Researcher: The target is a HicB family protein from Pseudomonadota: MSYLKYKGYLGTIEPDLETGELFGKLAFIRDLVTYAAETLKALEIAFQQSVDGYLEACAEVNKQPDQPFKGTFNVRISPELHRKAVLAASGHSLNAFVSDAIQEKLMRLGV

The starting nanobody, numbered sequentially along its chain: QVQLQESGGGLVQAGGSLRLSCAASGNFFRYYAIGWYRQAPGKEREFVAAIDFDGDTDYADSVKGRFTISRDNAKNTVYLQMNSLKPEDTAVYYCASPGGKYWGQGTQVTVSS

Co-folded model of the target and the binder:
């Protein structure tokens, strides 16, 4: 899956097959920010302009802009796996244990 | 270029209702997220509600359950239905897109007790 990227934001790319136009929105944030254009080159410009406009609008209202990937997320795992993770952390934080586990998995995948 | 025009403001008693309209002209309207913002005298402009092309909506906590945003792409219009109005809702209401960079001129809502 390909995303437009600018200033730490990701943007989706979607075609309207009836009109041939392109559109999208900022991904992985709660605030609704969208853009559209007729070509992919113009869409990239519109995406960048929408990010800049979003940041300006947040500043005007003293709102902290939403950021994708804040390092906090919810997961659901089996009770058995949860129990084992708590016991294996051995008095260290569960957050640190999970962070280490994610890092080990990513290293194994070559990322 | 998108041009936005608000309408539907006025004077209403507490507990009453109003529906605001944001009429848009220009290219690509059906793809744009449209939001409503408001500014009371002496206060900063604040977010009220937004709706995107998929119909996904977002609301400020202070208006959840009382206000409903909707869109009619055939009429290039976004609506804000405001129910159970309170004096604290008194403000100039603006519609905006994209990302809040383009603003209409505003419509006054005054809620009397």
């Amino acid at each position: 899956m390909s995303y437009l990227k600018y200033k730490g934001y990701l943007g989706t790319i979607e075609p309207d097959l009836e009109t041939g136009e392109l559109f999208g929105k900022l991904a992985f944030i709660r605030d609704l920010v969208t853009y559209a254009a007729e070509t992919l080159k113009a869409l990239e410009i519109a995406f960048q302009q929408s990010v800049d406009g979003y940041l300006e609008a947040c500043a005007e209202v003293n709102k902290q802009p939403d950021q994708p990937f804040k390092g906090t997320f919810n997961v659901r795992i089996s009770p058995e796996l949860h129990r084992k993770a708590v016991l294996a952390a051995s008095g260290h934080s569960l957050n640190a244990f999970v962070s280490d586990a994610i890092q080990e998995k990513l290293m194994r995948l070559g990322v | 270029q998108v041009q936005l025009q608000e309408s539907g403001g006025g004077l209403v008693q507490a507990g009453g209702s109003l529906r605001l309209s944001c009429a848009a002209s220009g290219n690509f309207f059906r793809y744009y997220a449209i939001g409503w913002y408001r500014q009371a005298p002496g206060k900063e402009r604040e977010f009220v509600a937004a709706i995107d092309f998929d119909g996904d909506t977002d609301y400020a906590d202070s208006v959840k359950g009382r206000f409903t945003i909707s869109r009619d792409n055939a009429k290039n219009t976004v609506y804000l239905q405001m129910n159970s109005l309170k004096p604290e809702d008194t403000a100039v209401y603006y519609c905006a897109s994209p990302g809040g960079k383009y603003w209409g001129q505003g419509t006054q809502v005054t809620v009397s007790s």

Modeller: All structures and binding effects here are model predictions, not experimental findings.

Researcher: The first trial makes F28->W in CDR1, with F53->Y and D54->E in CDR2. What happens?

Modeller: It is predicted to bind much more weakly. In the starting binder, F28 rests against target E21 and A36 to E38, F53 lies on F23, K25 and T34, and D54 forms a salt bridge with K25. All three replacements are larger and may fit badly, but the variant has no reliable pose to examine. The start remains the parent sequence.

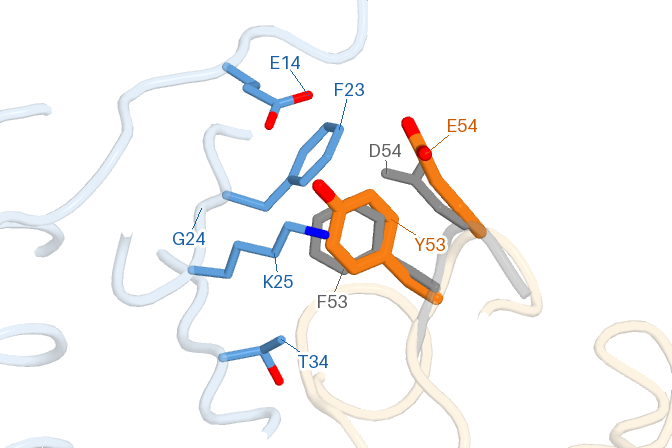
F53->Y and D54->E overlaid on the earlier pose near target F23, K25 and T34, with old side chains gray, new ones orange and target residues blue. These views use one predicted model apiece and draw its polar contacts as dashes; some don't hold up in repeat predictions, and the text doesn't count them.

Researcher: What about Y32->M in CDR1, A50->E in CDR2 and G100->F in CDR3?

Modeller: That is a better predicted binder, and all three are kept. Glycine only grazed target A57, whereas F100 packs against T34 and Y35. M32 remains peripheral and E50 finds no stable partner, so the new ring is a plausible, though unisolated, cause. Binder K101 also gains a salt bridge to target E56, while binder D56 loses its bridge to K25.

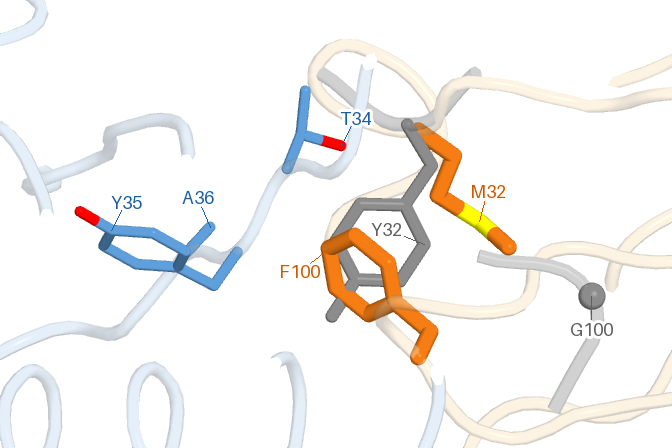
G100->F and Y32->M beside target T34, Y35 and A36, with the old binder overlaid on the new pose.

Researcher: And M32->Q with F100->V?

Modeller: Predicted binding is far weaker, so both are dropped. The model cannot place this variant with confidence. Valine may be too short to replace the ring on target T34 and Y35, though the more polar residue at 32 could also contribute.

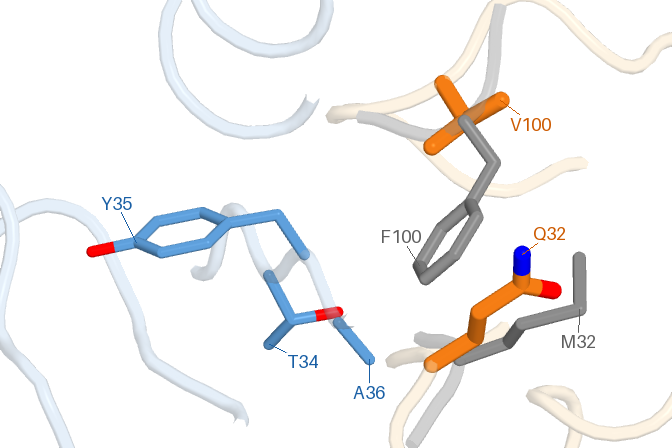
F100->V and M32->Q near target T34, Y35 and A36.

Researcher: Suppose F100->V comes with P98->I, also in CDR3.

Modeller: The pair gives a poorer predicted binder and is not kept. The pose shifts: P98 lay against target A57, but I98 merely brushes L32, and V100 meets S50 instead of T34 and Y35. Both valine variants fare badly, which casts suspicion on losing the ring.

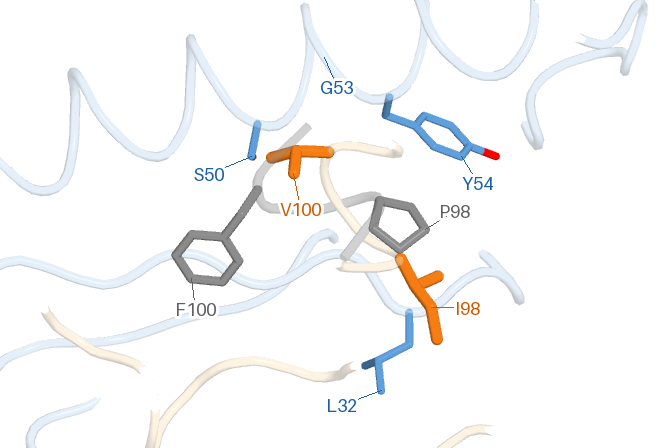
P98->I and F100->V among target L32, S50, G53 and Y54, with the old binder overlaid on the new pose.

Researcher: How do Y31->T in CDR1 and K101->S in CDR3 fare?

Modeller: They make a much poorer predicted binder, leaving the parent sequence unchanged. Y31 hydrogen-bonds to target D16, T19 and E21 and packs against F23 and A36, a span threonine is unlikely to cover. Serine also removes the charge that paired with target E56. With no dependable pose, the two effects cannot be separated.

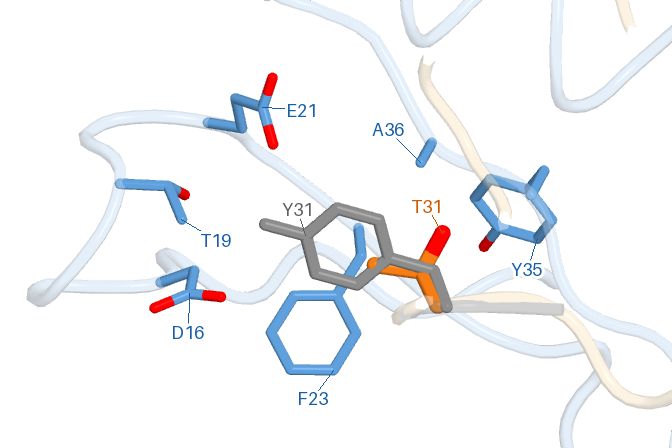
Y31->T overlaid on the earlier pose beside target D16, T19, E21, F23 and A36.

Researcher: What of R30->N in CDR1 with F100->I?

Modeller: This variant is expected to bind far more weakly, and is discarded. Binder R30 forms salt bridges with target D16 and E18, which short, neutral asparagine cannot do. Isoleucine keeps position 100 hydrophobic but lacks a flat ring. Either could matter, as no clear pose emerges.

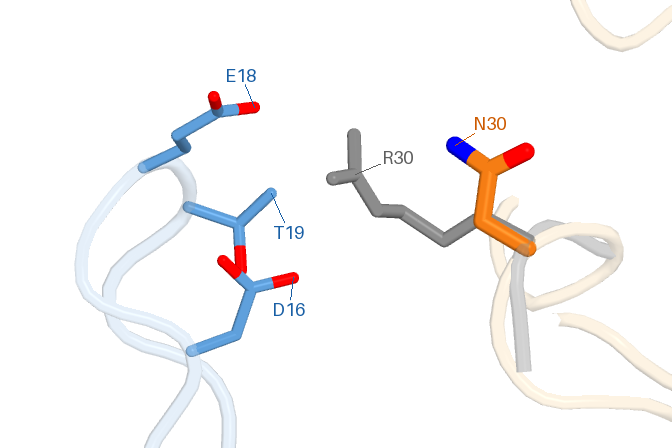
R30->N overlaid on the earlier pose near target D16, E18 and T19.

Researcher: And P98->H alone?

Modeller: It is predicted to bind more tightly and becomes the parent sequence. Histidine gives up proline's contact with target A57 and only skims L32 to T34, but the pose shifts. Binder G99 gains a backbone hydrogen bond to target L32, and F100 leaves Y35 and meets D31, while K101 loses its salt bridge. Removing proline may let the loop settle differently.

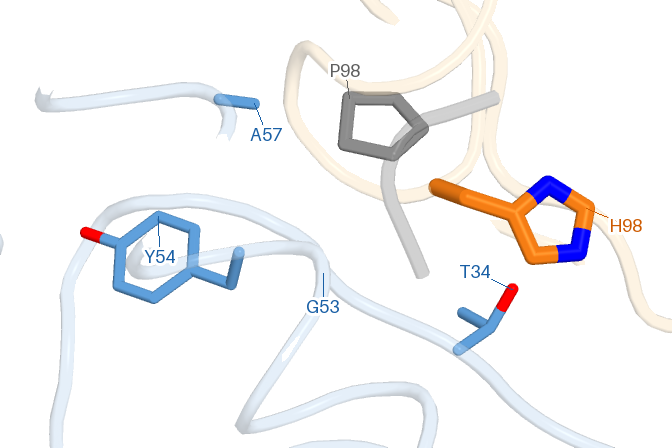
P98->H near target T34, G53, Y54 and A57.

Researcher: What does M32->L do?

Modeller: It yields a poorer predicted binder, so methionine stays. Both side chains make only glancing contact with target T34. Binder F100 loses target C58 while other contacts appear, so the contacts offer no clear explanation.

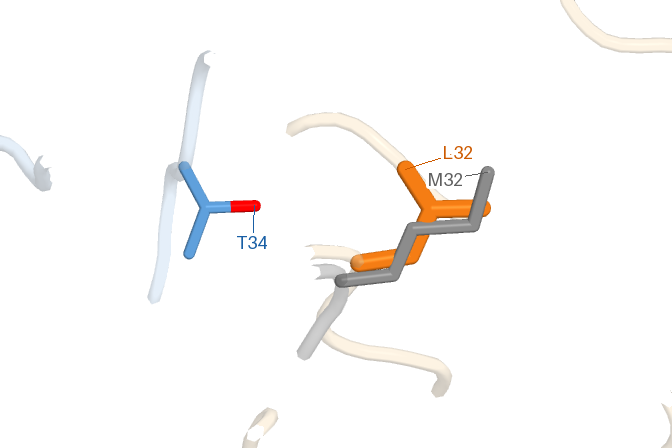
M32->L beside target T34.

Researcher: How about D52->E in CDR2, with F100->Y and K101->S?

Modeller: The prediction is for much weaker binding, and none is kept. Binder D52 pairs with target K25 and lies against L32, where extra length could misplace the charge. Tyrosine adds a hydroxyl to a ring packed among target D31, Y54, C58 and K63, while K101 had little contact to lose. The pose is too uncertain to single out a cause.

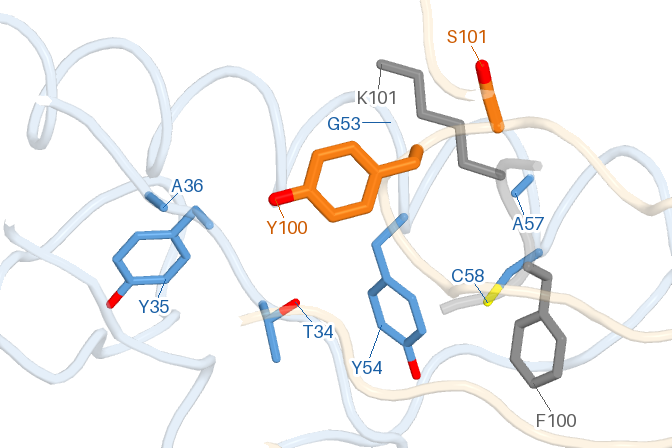
F100->Y and K101->S overlaid on the earlier pose near target T34, G53, Y54, A57 and C58.

Researcher: And F53->M by itself?

Modeller: That is predicted to bind more weakly, so F53 stays. The ring covered target F23, K25 and T34, but methionine reaches only F23. Binder D52 also loses its salt bridge to K25, suggesting that the ring helps position that lysine.

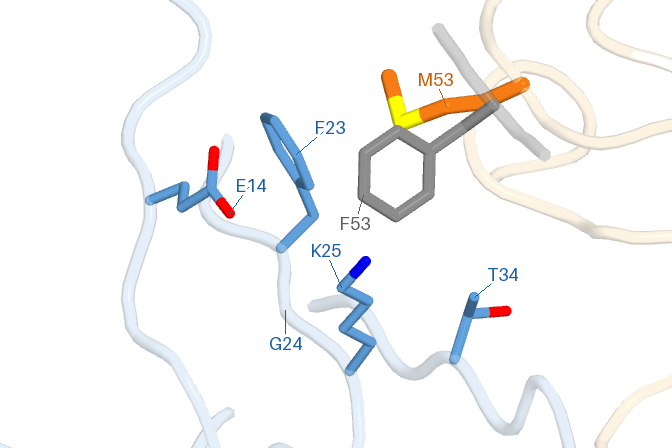
F53->M near target F23, K25 and T34.

Researcher: What follows from R30->K with G99->Y in CDR3?

Modeller: A far poorer predicted binder, which is set aside. Lysine keeps the bridge to target D16 but loses E18 and T19. Y99 lacks glycine's backbone bond to target L32, and neighbouring F100 comes away from D31, Y54 and C58. The loop may have no room for another ring, though both changes cost contacts.

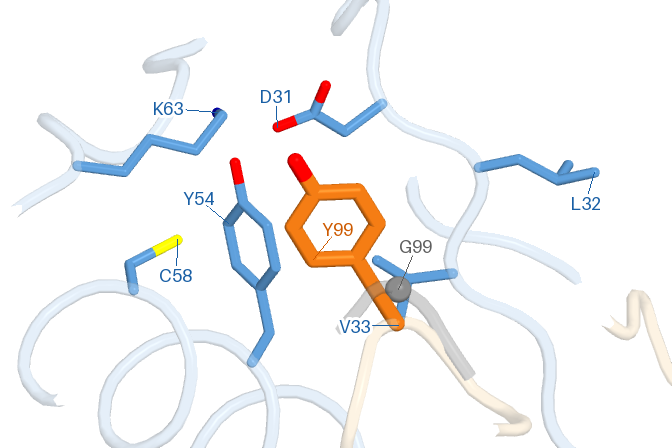
G99->Y among target D31, L32, V33, Y54, C58 and K63.

Researcher: What about E50->A with H98->I?

Modeller: Together they make a better predicted binder, the new parent sequence. The pose shifts, and I98 packs against target Y54 and A57, a helical surface suited to a hydrophobic side chain. F100 returns to T34 and Y35, and binder A33 gains a backbone hydrogen bond to T34, although G99 loses its own to L32. A50 has less contact with L32 than glutamate had. Isoleucine's earlier setback came alongside V100, so its context probably matters.

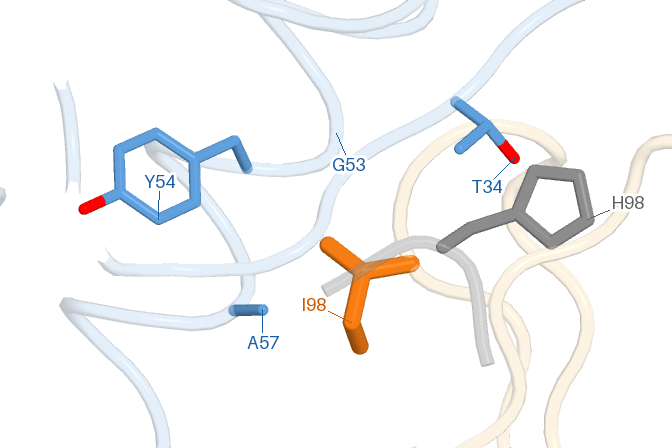
H98->I near target T34, G53, Y54 and A57.

Researcher: And R30->P, F53->L and F100->P?

Modeller: Binding is predicted to be far weaker, with no trustworthy pose, and all are rejected. They remove the charge facing target D16 and E18 and both rings flanking T34. Two prolines may also distort the loops.

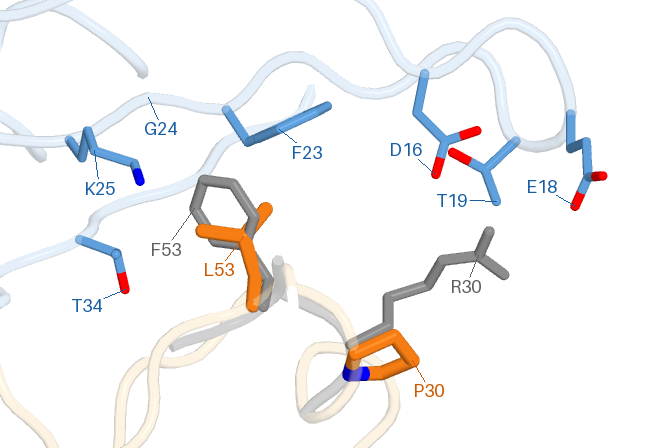
F53->L and R30->P overlaid on the earlier pose near target D16, E18, F23, K25 and T34.

Researcher: How does the trial with D52->S, I98->F and K101->R come out?

Modeller: It is a much poorer predicted binder, so the parent sequence stands. Serine cannot form a salt bridge with target K25, and binder F53 and D54 lose that lysine too. F98 retains target A57 but not Y54. R101 gains a bridge to target E56, which apparently does not compensate.

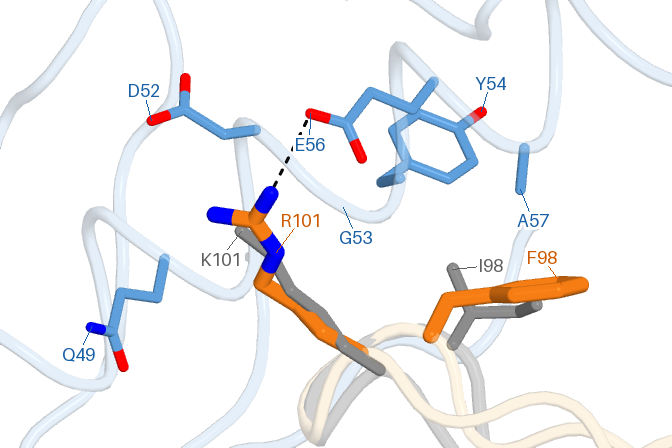
K101->R and I98->F beside target Q49, G53, Y54, E56 and A57.

Researcher: What about A50->E with D58->N, both in CDR2?

Modeller: This pair is predicted to bind more tightly and is carried forward. Binder D58 sat near the like charge of target D31, whereas neutral N58 hydrogen-bonds to the backbone of target R30. E50 packs against target L32 and bonds to its backbone, though it is itself near D31. Neutralising position 58 may make that glutamate easier to accommodate.

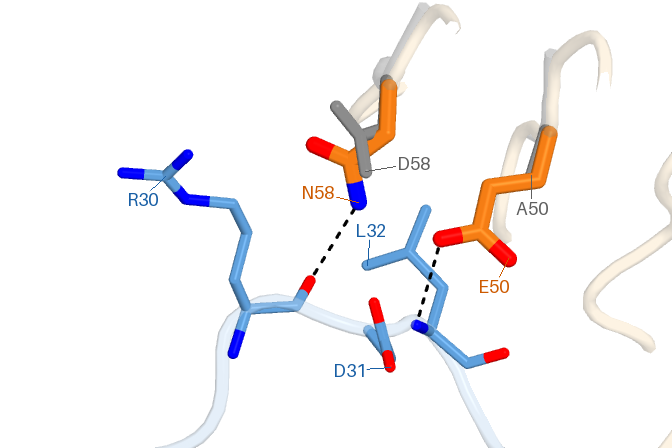
D58->N and A50->E beside target R30, D31 and L32.

Researcher: And I51->Y in CDR2?

Modeller: It gives a far poorer predicted binder, so I51 stays. Isoleucine hardly reaches target L32, and tyrosine makes no lasting contact, so the contacts do not explain the drop. This position usually faces into the nanobody, where a large ring could disturb the loop.

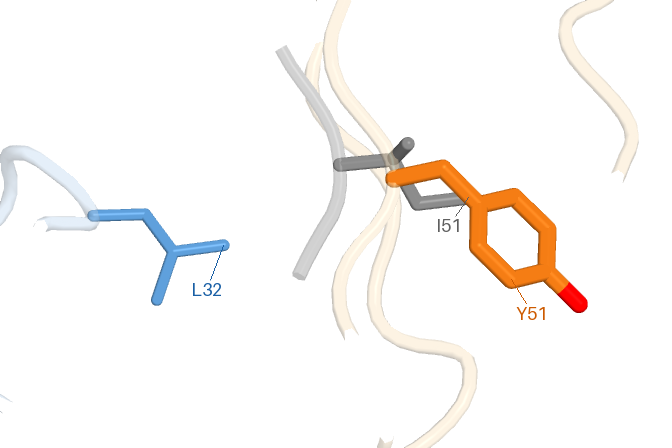
I51->Y near target L32.

Researcher: What does N58->Y do?

Modeller: It is predicted to bind more weakly, and is not kept. Tyrosine loses the hydrogen bond to target R30 and only grazes L32, while binder E50 loses its bond to the L32 backbone. A compact amide seems to suit this spot better.

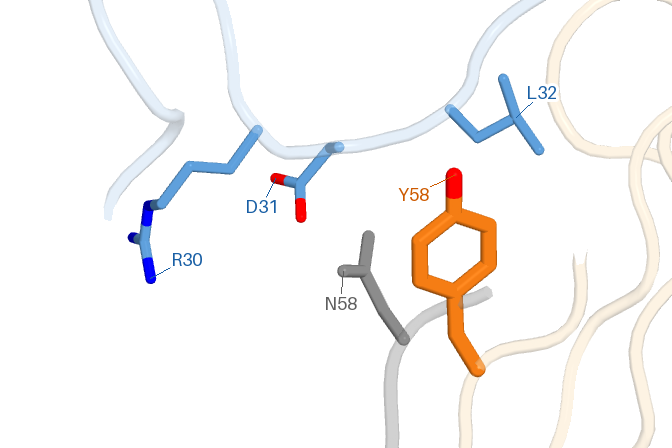
N58->Y beside target R30, D31 and L32.

Researcher: Which design comes out best overall?

Modeller: The one carrying Y32->M, A50->E, D58->N, P98->I and G100->F. It is a far better predicted binder than the start, with a confidently modelled interface: QVQLQESGGGLVQAGGSLRLSCAASGNFFRYMAIGWYRQAPGKEREFVAEIDFDGDTNYADSVKGRFTISRDNAKNTVYLQMNSLKPEDTAVYYCASIGFKYWGQGTQVTVSS

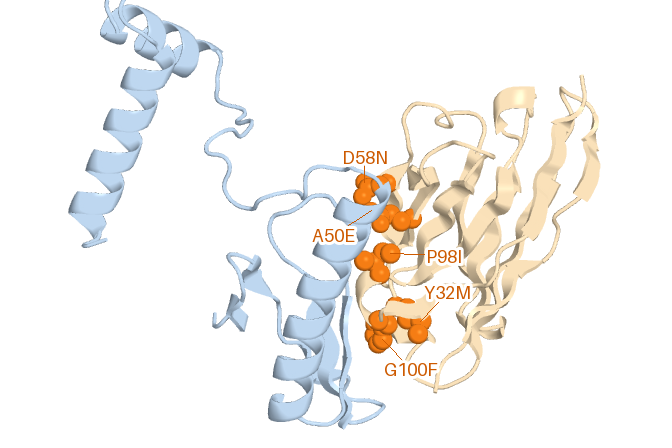
The whole final complex, with the target pale blue, the binder pale orange and side chains that differ from the start as orange spheres.

Researcher: So what does this target want from a binder?

Modeller: The predictions favor binder R30 and Y31 against the acidic patch of target D16, E18 and E21, and aspartates at binder 52, 54 and 56 around target K25. They favor phenylalanines at binder 53 and 100 on either side of target T34, with binder A33 bonded to that strand and I98 against the helix at target Y54 and A57. Binder E50 and N58 supply hydrogen bonds to the backbone of the target's R30 to L32 loop.

Single changes argue against leucine at binder 32, methionine at 53 and tyrosine at 51 or 58. Combined changes suggest, less directly, avoiding the loss of binder R30, Y31, D52 or F100, or adding bulk at 99.